Student: The target is the lasso peptide biosynthesis B2 protein from a Xanthomonadales bacterium: MNWHEKLLALLLLPKARNHIVLINKELESKPYDELLNNTYNHPIKKQSLESIVKAYFWASRLLEKGSCLPRSIALFQHLRAVGYEVEHKFGVNKNDSKLAAHAWVEYNGNPLNESADLRKKFTVMD

The starting nanobody is: DVQLVESGGGLVQPGGSLRLSCAYSGSISLFFLIDWYRQAPGKERELVAGIFIGGTSNADSTNYADSVKGRFTISRDSAKNTVYLQMNSLKPEDTAVYYCNALFYRDNEFYSYWGQGTQVTVSS

Here is the predicted structure of the unmutated complex.
């Protein structure tokens, strides 16, 4: 990621943080599908994909309650609003004695800022 | 806080039917997945059927173990916060304790919870 993209990510950071916090609050009372379909209005176009993704993952790391579900929903809403064709994914791992879940965003079939073994570890629920 | 209440098990003859119920407490927005598992004596617990209920969509996603496809149907009644397992054409090999498992989201984390199980016995 180049210098200009890092700077844009830093400028987006407060908005990304507030967006994740809002989504986490809305998850208390709204269905997950409804949140995915909600419109996110952003006045700035032609934002770098990498800058937006970095801002949301940085914001999530700074939040005590920045888990994958509210982060991925907020990221999805933002990327879609600025014109990226993205998909939100939810997956589970049932192979061990513990049930695990993960939520993420894909662009052109590629998980954004996720581990390389993501699709081997989690079965997508659709 | 979160509760799962199972019911509907019993003794039935081969070819018979039973309907298991899994009632869950809380808002639908907190529950993502309800599964039925079963465990026969001396065997490992196995997934039987699952339903993804993470939204208000009328297009719930369901899945089944190969051994029960066409005989068992998982469904939900969102007004009652209940998931059903309709079991038709029962066979002696379906004899097991059936467990409901829920995946839910609370306090910024995913959790799972198991019901206590209900016995299904298919015998002549």
């Amino acid at each position: 990621m180049n210098w200009h993209e890092k700077l844009l990510a830093l400028l987006l950071l407060p908005k990304a943080r507030n967006h994740i916090v809002l989504i986490n609050k809305e998850l208390e009372s709204k269905p997950y599908d409804e949140l995915l379909n909600n419109t996110y209005n952003h006045p700035i176009k032609k934002q770098s994909l990498e800058s937006i993704v970095k801002a949301y993952f940085w914001a999530s790391r700074l939040l005590e309650k920045g888990s994958c579900l509210p982060r991925s929903i907020a990221l999805f809403q933002h990327l879609r609003a600025v014109g990226y064709e993205v998909e939100h994914k939810f997956g589970v791992n049932k192979n061990d004695s513990k049930l695990a879940a993960h939520a993420w965003v894909e662009y052109n079939g590629n998980p954004l800022n996720e581990s390389a073994d993501l699709r081997k570890k989690f079965t997508v629920m659709d | 806080d979160v509760q799962l209440v199972e019911s509907g098990g019993g003794l039935v003859q081969p070819g018979g039917s039973l309907r298991l119920s899994c009632a869950y407490s809380g808002s639908i927005s907190l529950f993502f997945l309800i599964d039925w598992y079963r465990q026969a004596p001396g065997k490992e617990r196995e997934l039987v059927a699952g339903i993804f209920i993470g939204g208000t969509s009328n297009a719930d996603s369901t899945n089944y173990a190969d051994s029960v496809k066409g005989r068992f149907t998982i469904s939900r009644d969102s007004a009652k916060n209940t998931v059903y397992l309709q079991m038709n054409s029962l066979k002696p090999e379906d004899t097991a304790v059936y467990y409901c498992n829920a995946l839910f989201y609370r306090d910024n984390e995913f959790y799972s919870y198991w019901g206590q199980g209900t016995q299904v016995t298919v015998s002549s």

Tutor: However believable they look, all the structures and binding effects here are computed, not measured.

Student: Numbering sequentially along each chain, what does Asp35Gln + Leu103Trp do to the nanobody?

Tutor: Computed binding goes down. In CDR1, Asp35 forms a salt bridge with the target's Lys94, which neutral glutamine loses. In CDR3, Leu103 rests against target Phe90, Leu99 and Ala101; tryptophan trades Phe90 for Ala100. Lost charge pairing or added bulk could be responsible.

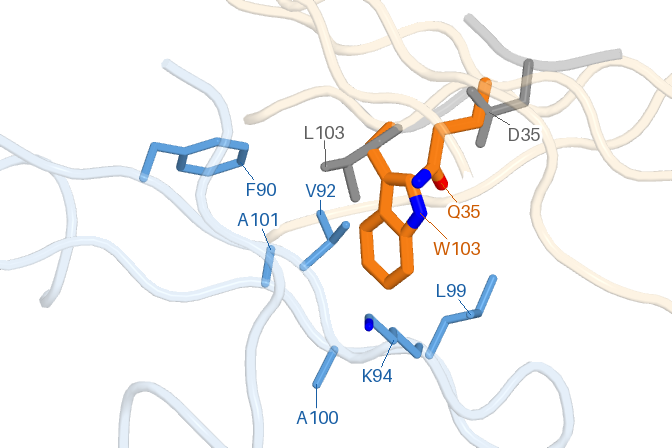
Leu103Trp and Asp35Gln near target Phe90, Lys94 and Leu99, with old side chains gray, new ones orange and target residues blue. Throughout, dashed lines are the polar contacts of just the one model drawn; the text follows the consensus of the predictions, so the two can differ.

Student: What about Gly54Leu + Asn108Leu?

Tutor: Predicted affinity falls sharply, and no reliable complex emerges. Gly54 in CDR2 only grazes the target, but Asn108 in CDR3 hydrogen-bonds to the backbone of target Lys65. A leucine side chain cannot do that, which may contribute.

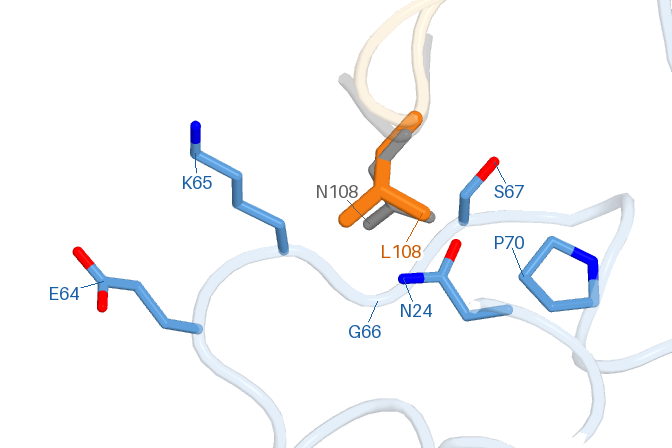
Asn108Leu with target Asn24, Lys65 and Ser67.

Student: And Leu33Lys + Phe52Val?

Tutor: The pair is predicted to diminish binding greatly, leaving the placement uncertain. Leu33 in CDR1 touches target Val92, while Phe52 in CDR2 lies against target Tyr32, Phe90 and Met125. Adding a charge and removing a ring both seem ill suited to this greasy surface.

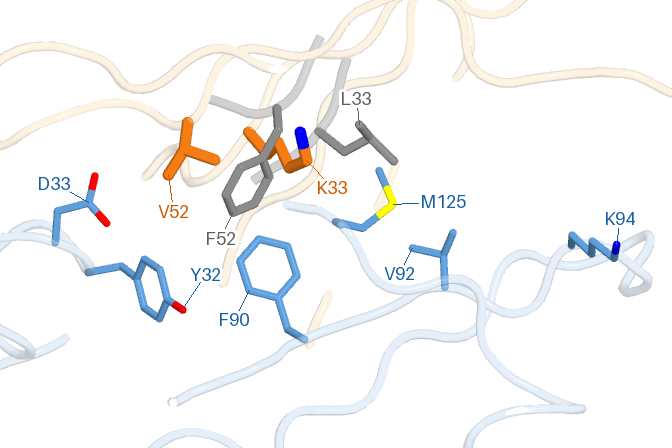
Leu33Lys and Phe52Val with target Tyr32, Phe90, Val92 and Met125.

Student: How does Thr56Tyr + Phe110Lys fare?

Tutor: Computed binding drops steeply, with no dependable pose. Thr56 in CDR2 meets target Pro31, and Phe110 in CDR3 covers target Leu69, Phe90 and Ala101. Burying lysine among those nonpolar groups would probably be costly, though the tyrosine may matter too.

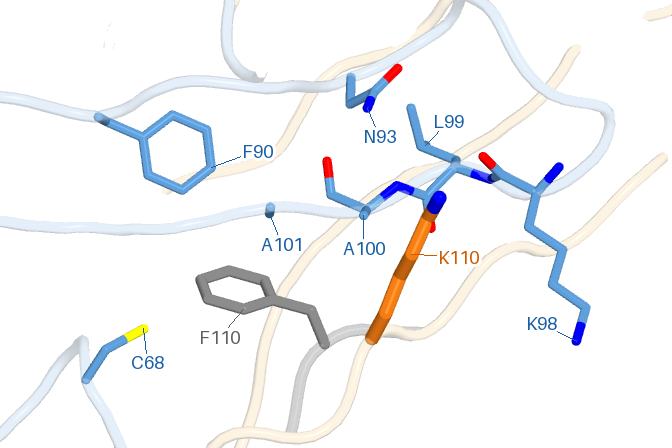
Phe110Lys laid onto the earlier design's pose, near target Cys68, Phe90 and Ala101.

Student: What happens with Asp35Arg + Phe110Trp?

Tutor: Predicted affinity falls a long way, and the nanobody finds no convincing position. Arginine puts a positive charge where Asp35 pairs with the target's positive Lys94. Tryptophan stays aromatic but may be too large for the space Phe110 fills.

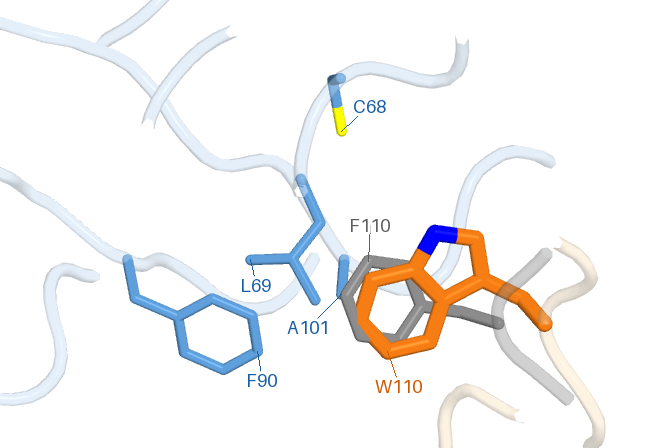
Phe110Trp with target Cys68, Leu69, Phe90 and Ala101.

Student: And Phe52Ser alone?

Tutor: Computed binding goes down heavily, again without a trustworthy complex. Here the effect belongs to a single swap. Small, polar serine presumably cannot replace the ring's coverage of target Tyr32, Phe90 and Met125, which fits the earlier result involving valine.

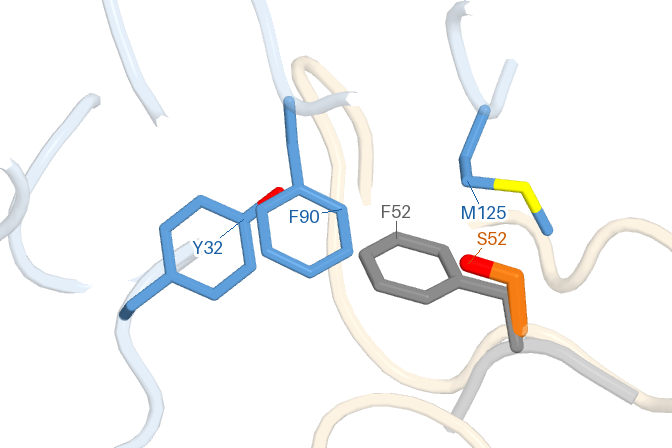
Phe52Ser with target Tyr32, Phe90 and Met125.

Student: What does Gly54Pro do?

Tutor: It is predicted to boost binding, and it enters the working design. Glycine brushes target Tyr32 and Asp33, and proline just as lightly brushes Pro31 and Asp33, so contacts don't explain the gain. Proline restricts the backbone and may hold CDR2 in a useful shape.

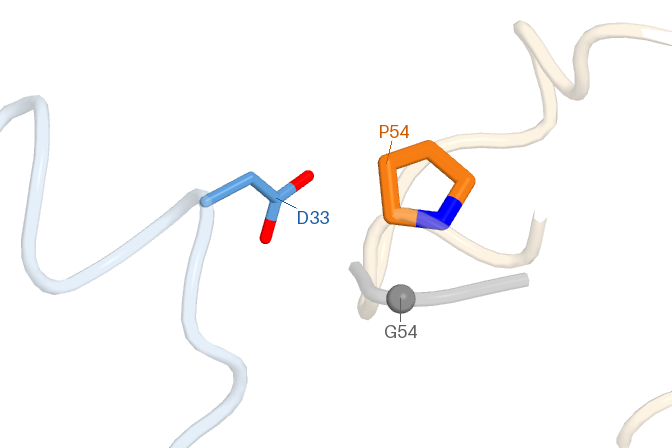
Gly54Pro beside target Asp33.

Student: With that proline in place, what about Gly55Trp + Ser57Asn?

Tutor: Predicted affinity falls markedly. Gly55 skims target Pro31, whereas tryptophan leans on target Asp33. Ser57 has a faint contact with Asp33, and asparagine keeps no lasting one. Perhaps this stretch of CDR2 needs glycine's flexibility or small side chains.

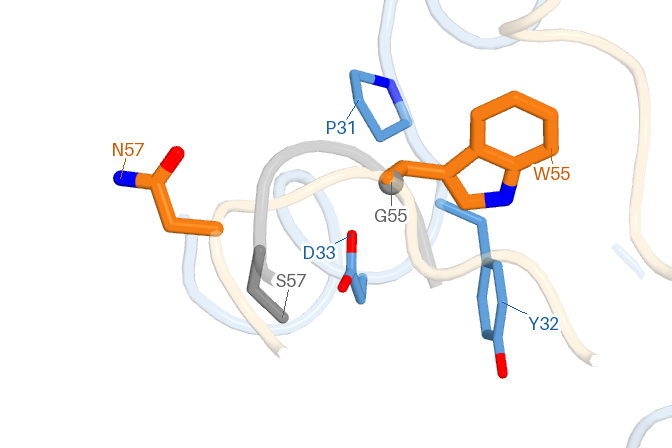
Gly55Trp and Ser57Asn with target Pro31, Tyr32 and Asp33.

Student: How about Ser57Gly + Phe110Tyr?

Tutor: Computed binding goes far down, and the pose is unresolved. Ser57 offers little direct contact to lose, though glycine could loosen the loop. Tyrosine adds a hydroxyl to the ring facing target Leu69, Phe90 and Ala101, where it may lack a hydrogen-bond partner.

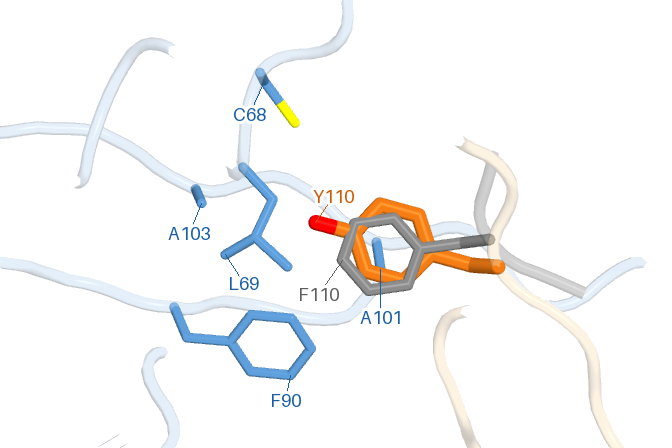
Phe110Tyr with target Leu69, Phe90, Ala101 and Ala103.

Student: What comes of Asn101Tyr + Tyr105Ile in CDR3?

Tutor: They are predicted to diminish binding severely, with no credible placement. Tyr105 hydrogen-bonds to target Asn24 and lies over Leu27 and Leu69; isoleucine has neither the hydroxyl nor the broad ring. Asn101 scarcely reaches target Leu99, but a tyrosine there might crowd its neighbours.

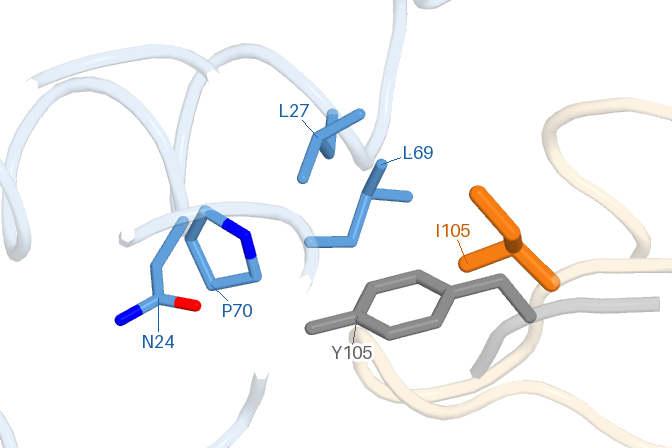
Tyr105Ile with target Asn24, Leu27, Leu69 and Pro70.

Student: And Thr56Ser?

Tutor: Predicted affinity is about the same, so the working design keeps threonine. Both residues sit against target Pro31, suggesting that threonine's extra methyl group adds little.

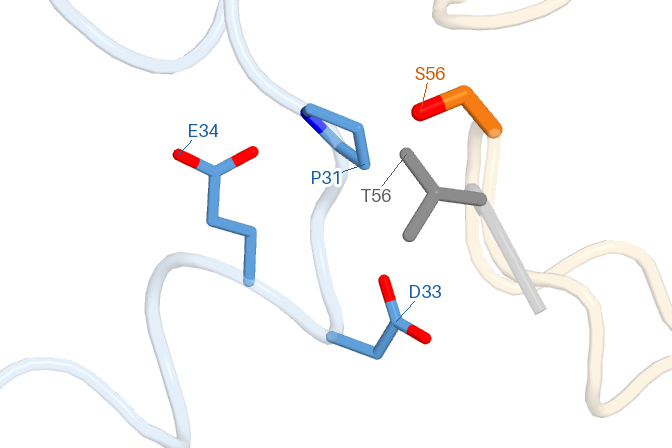
Thr56Ser with target Pro31, Asp33 and Glu34.

Student: What about Ser29Phe + Leu30Asn in CDR1?

Tutor: Computed binding goes up, and both swaps are kept. The binder's Ser29 makes only glancing contacts, while phenylalanine settles against target Glu28, Ser29 and Lys30. Leu30 has no persistent partner, but asparagine hydrogen-bonds to the target backbone at Leu27, Lys30 and Tyr32 and nestles against Pro31 and Tyr32. Its amide seems well matched to these exposed backbone groups. The binder's Asp107 also gains a backbone hydrogen bond to target Glu28. The credit cannot be divided between the swaps.

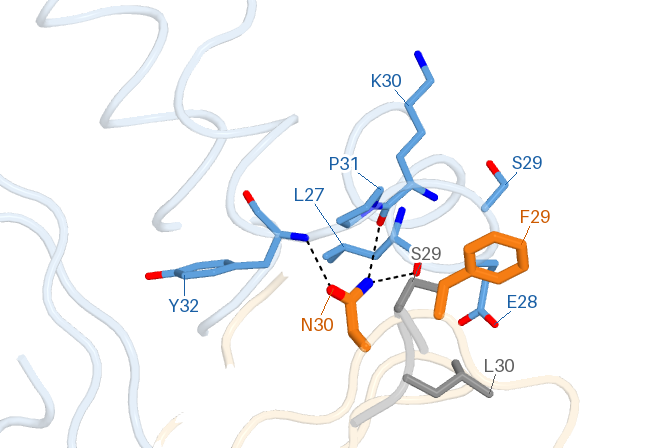
Ser29Phe and Leu30Asn with target Leu27 through Tyr32.

Student: From there, what does Pro54Ser + Leu103His do?

Tutor: Predicted affinity falls substantially. Pro54 by now rests on target Tyr32, whereas serine merely grazes Asp33 and gives up proline's rigidity. Histidine retains Leu103's contact with target Leu99 but not Phe90, and is more polar than this patch may tolerate. Either could contribute.

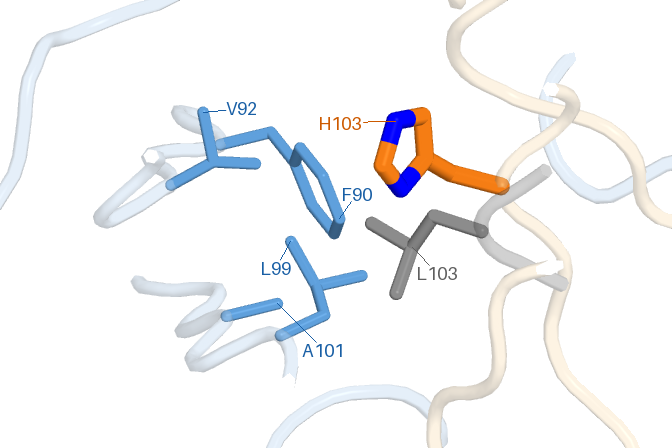
Leu103His with target Phe90, Val92, Leu99 and Ala101.

Student: And Phe29Glu + Gly55Tyr?

Tutor: Computed binding goes down a great deal. Glutamate still touches target Ser29 and Lys30 but leaves Glu28, possibly repelled by its like charge. The binder's Asn30 loses its snug fit with target Pro31 and Tyr32. Tyrosine at 55 reaches target Asp126, yet this is another large drop involving a ring in place of that glycine.

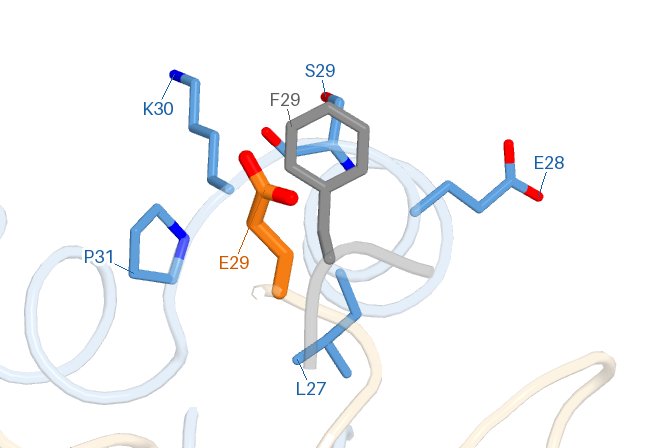
Phe29Glu with target Glu28, Ser29, Lys30 and Pro31.

Student: How does Phe32Tyr + Phe110Leu turn out?

Tutor: The combination is predicted to diminish binding drastically, and no firm pose remains. The binder's Phe32, in CDR1, contacts target Tyr32, Leu69 and Phe90, sharing the last two with Phe110. A buried hydroxyl at 32 or an underfilled space at 110 could upset this hydrophobic cluster.

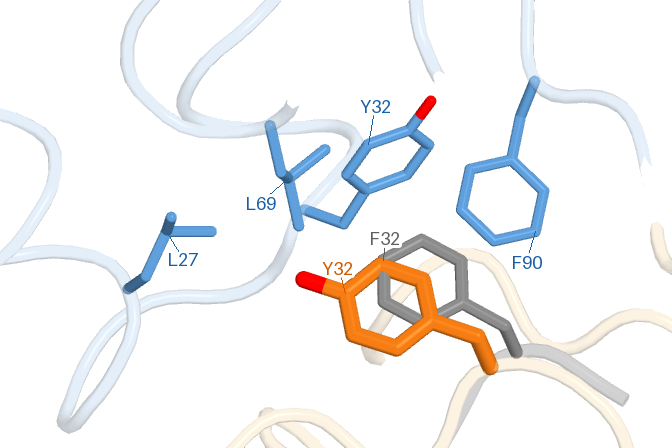
Phe32Tyr with target Leu27, Tyr32, Leu69 and Phe90.

Student: What about Asn58Ser + Tyr105Trp?

Tutor: Predicted affinity rises, and both join the working design. In CDR2, Asn58 has no stable contact, but serine hydrogen-bonds to target Asp33 through both backbone and side chain. Pro54 gains a backbone bond to Asp33 as well. Tryptophan gives up Tyr105's hydrogen bond to target Asn24, keeps Leu27, Leu69 and Pro70, and adds Ser67. A broad ring may therefore matter more than the hydroxyl, though serine's gains could be masking a cost.

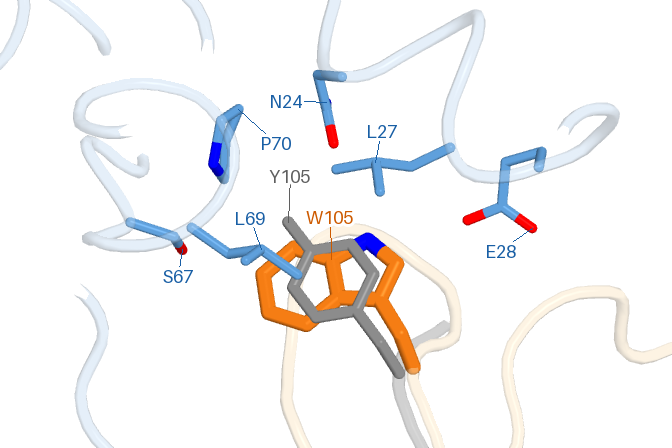
Tyr105Trp with target Asn24, Leu27, Ser67, Leu69 and Pro70.

Student: And Leu103Met + Ser112Asn?

Tutor: Computed binding is essentially unchanged, so neither is kept. Methionine holds on to target Leu99 and exchanges Phe90 for Ala100 and Ala101. In CDR3, Asn112 meets Leu99 more fully than serine does. Since tryptophan, histidine and methionine at 103 all lose Phe90, that loss alone probably doesn't explain the earlier drops; a flexible, nonpolar chain may simply fit better than a ring.

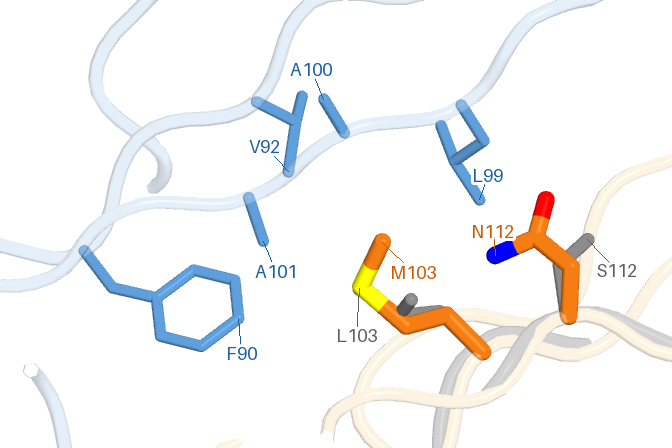
Leu103Met and Ser112Asn with target Phe90, Leu99, Ala100 and Ala101.

Student: Which design comes out best overall?

Tutor: The one carrying Ser29Phe + Leu30Asn + Gly54Pro + Asn58Ser + Tyr105Trp. Its predicted affinity is far above the start's, and its interface is modelled with confidence: DVQLVESGGGLVQPGGSLRLSCAYSGSIFNFFLIDWYRQAPGKERELVAGIFIPGTSSADSTNYADSVKGRFTISRDSAKNTVYLQMNSLKPEDTAVYYCNALFWRDNEFYSYWGQGTQVTVSS

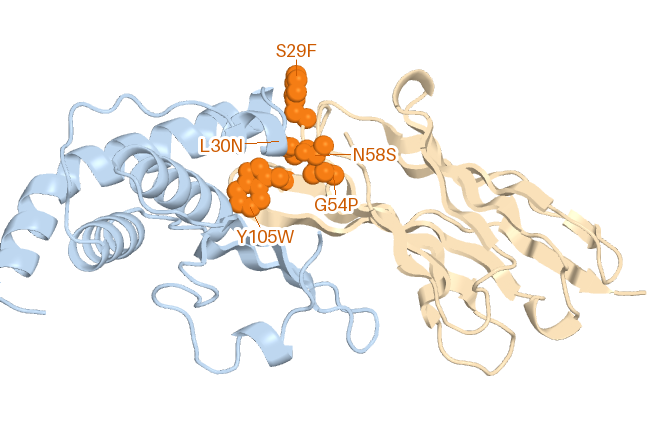
The whole final complex, with the target pale blue, the binder pale orange and side chains that differ from the start as orange spheres.

Student: So what does this target want from a binder?

Tutor: The predictions favor a hydrophobic centre around target Phe90 and Leu69, covered by the binder's Phe32, Phe52 and Phe110. Beside them go Leu33 against target Val92, leucine or methionine at 103 against Leu99, and a broad aromatic at 105 over Leu27 and Pro70.

Around that centre, they favor Phe29 along target Glu28 to Lys30, Asn30 bonding to the nearby backbone, and a CDR2 with Pro54, Gly55, threonine or serine at 56, and serines at 57 and 58 to engage target Asp33. The binder's Asp35 pairs with target Lys94, Glu109 pairs with Lys65, and Asn108 hydrogen-bonds to Lys65 and Ser67.

They disfavor shrinking Phe52, adding charge or polarity to the centre, putting rings at 55 or 103, and removing Asp35's negative charge. Every replacement of Phe110 also accompanies a large predicted loss. Only the Phe52 warning rests on a lone swap, so the others are less certain.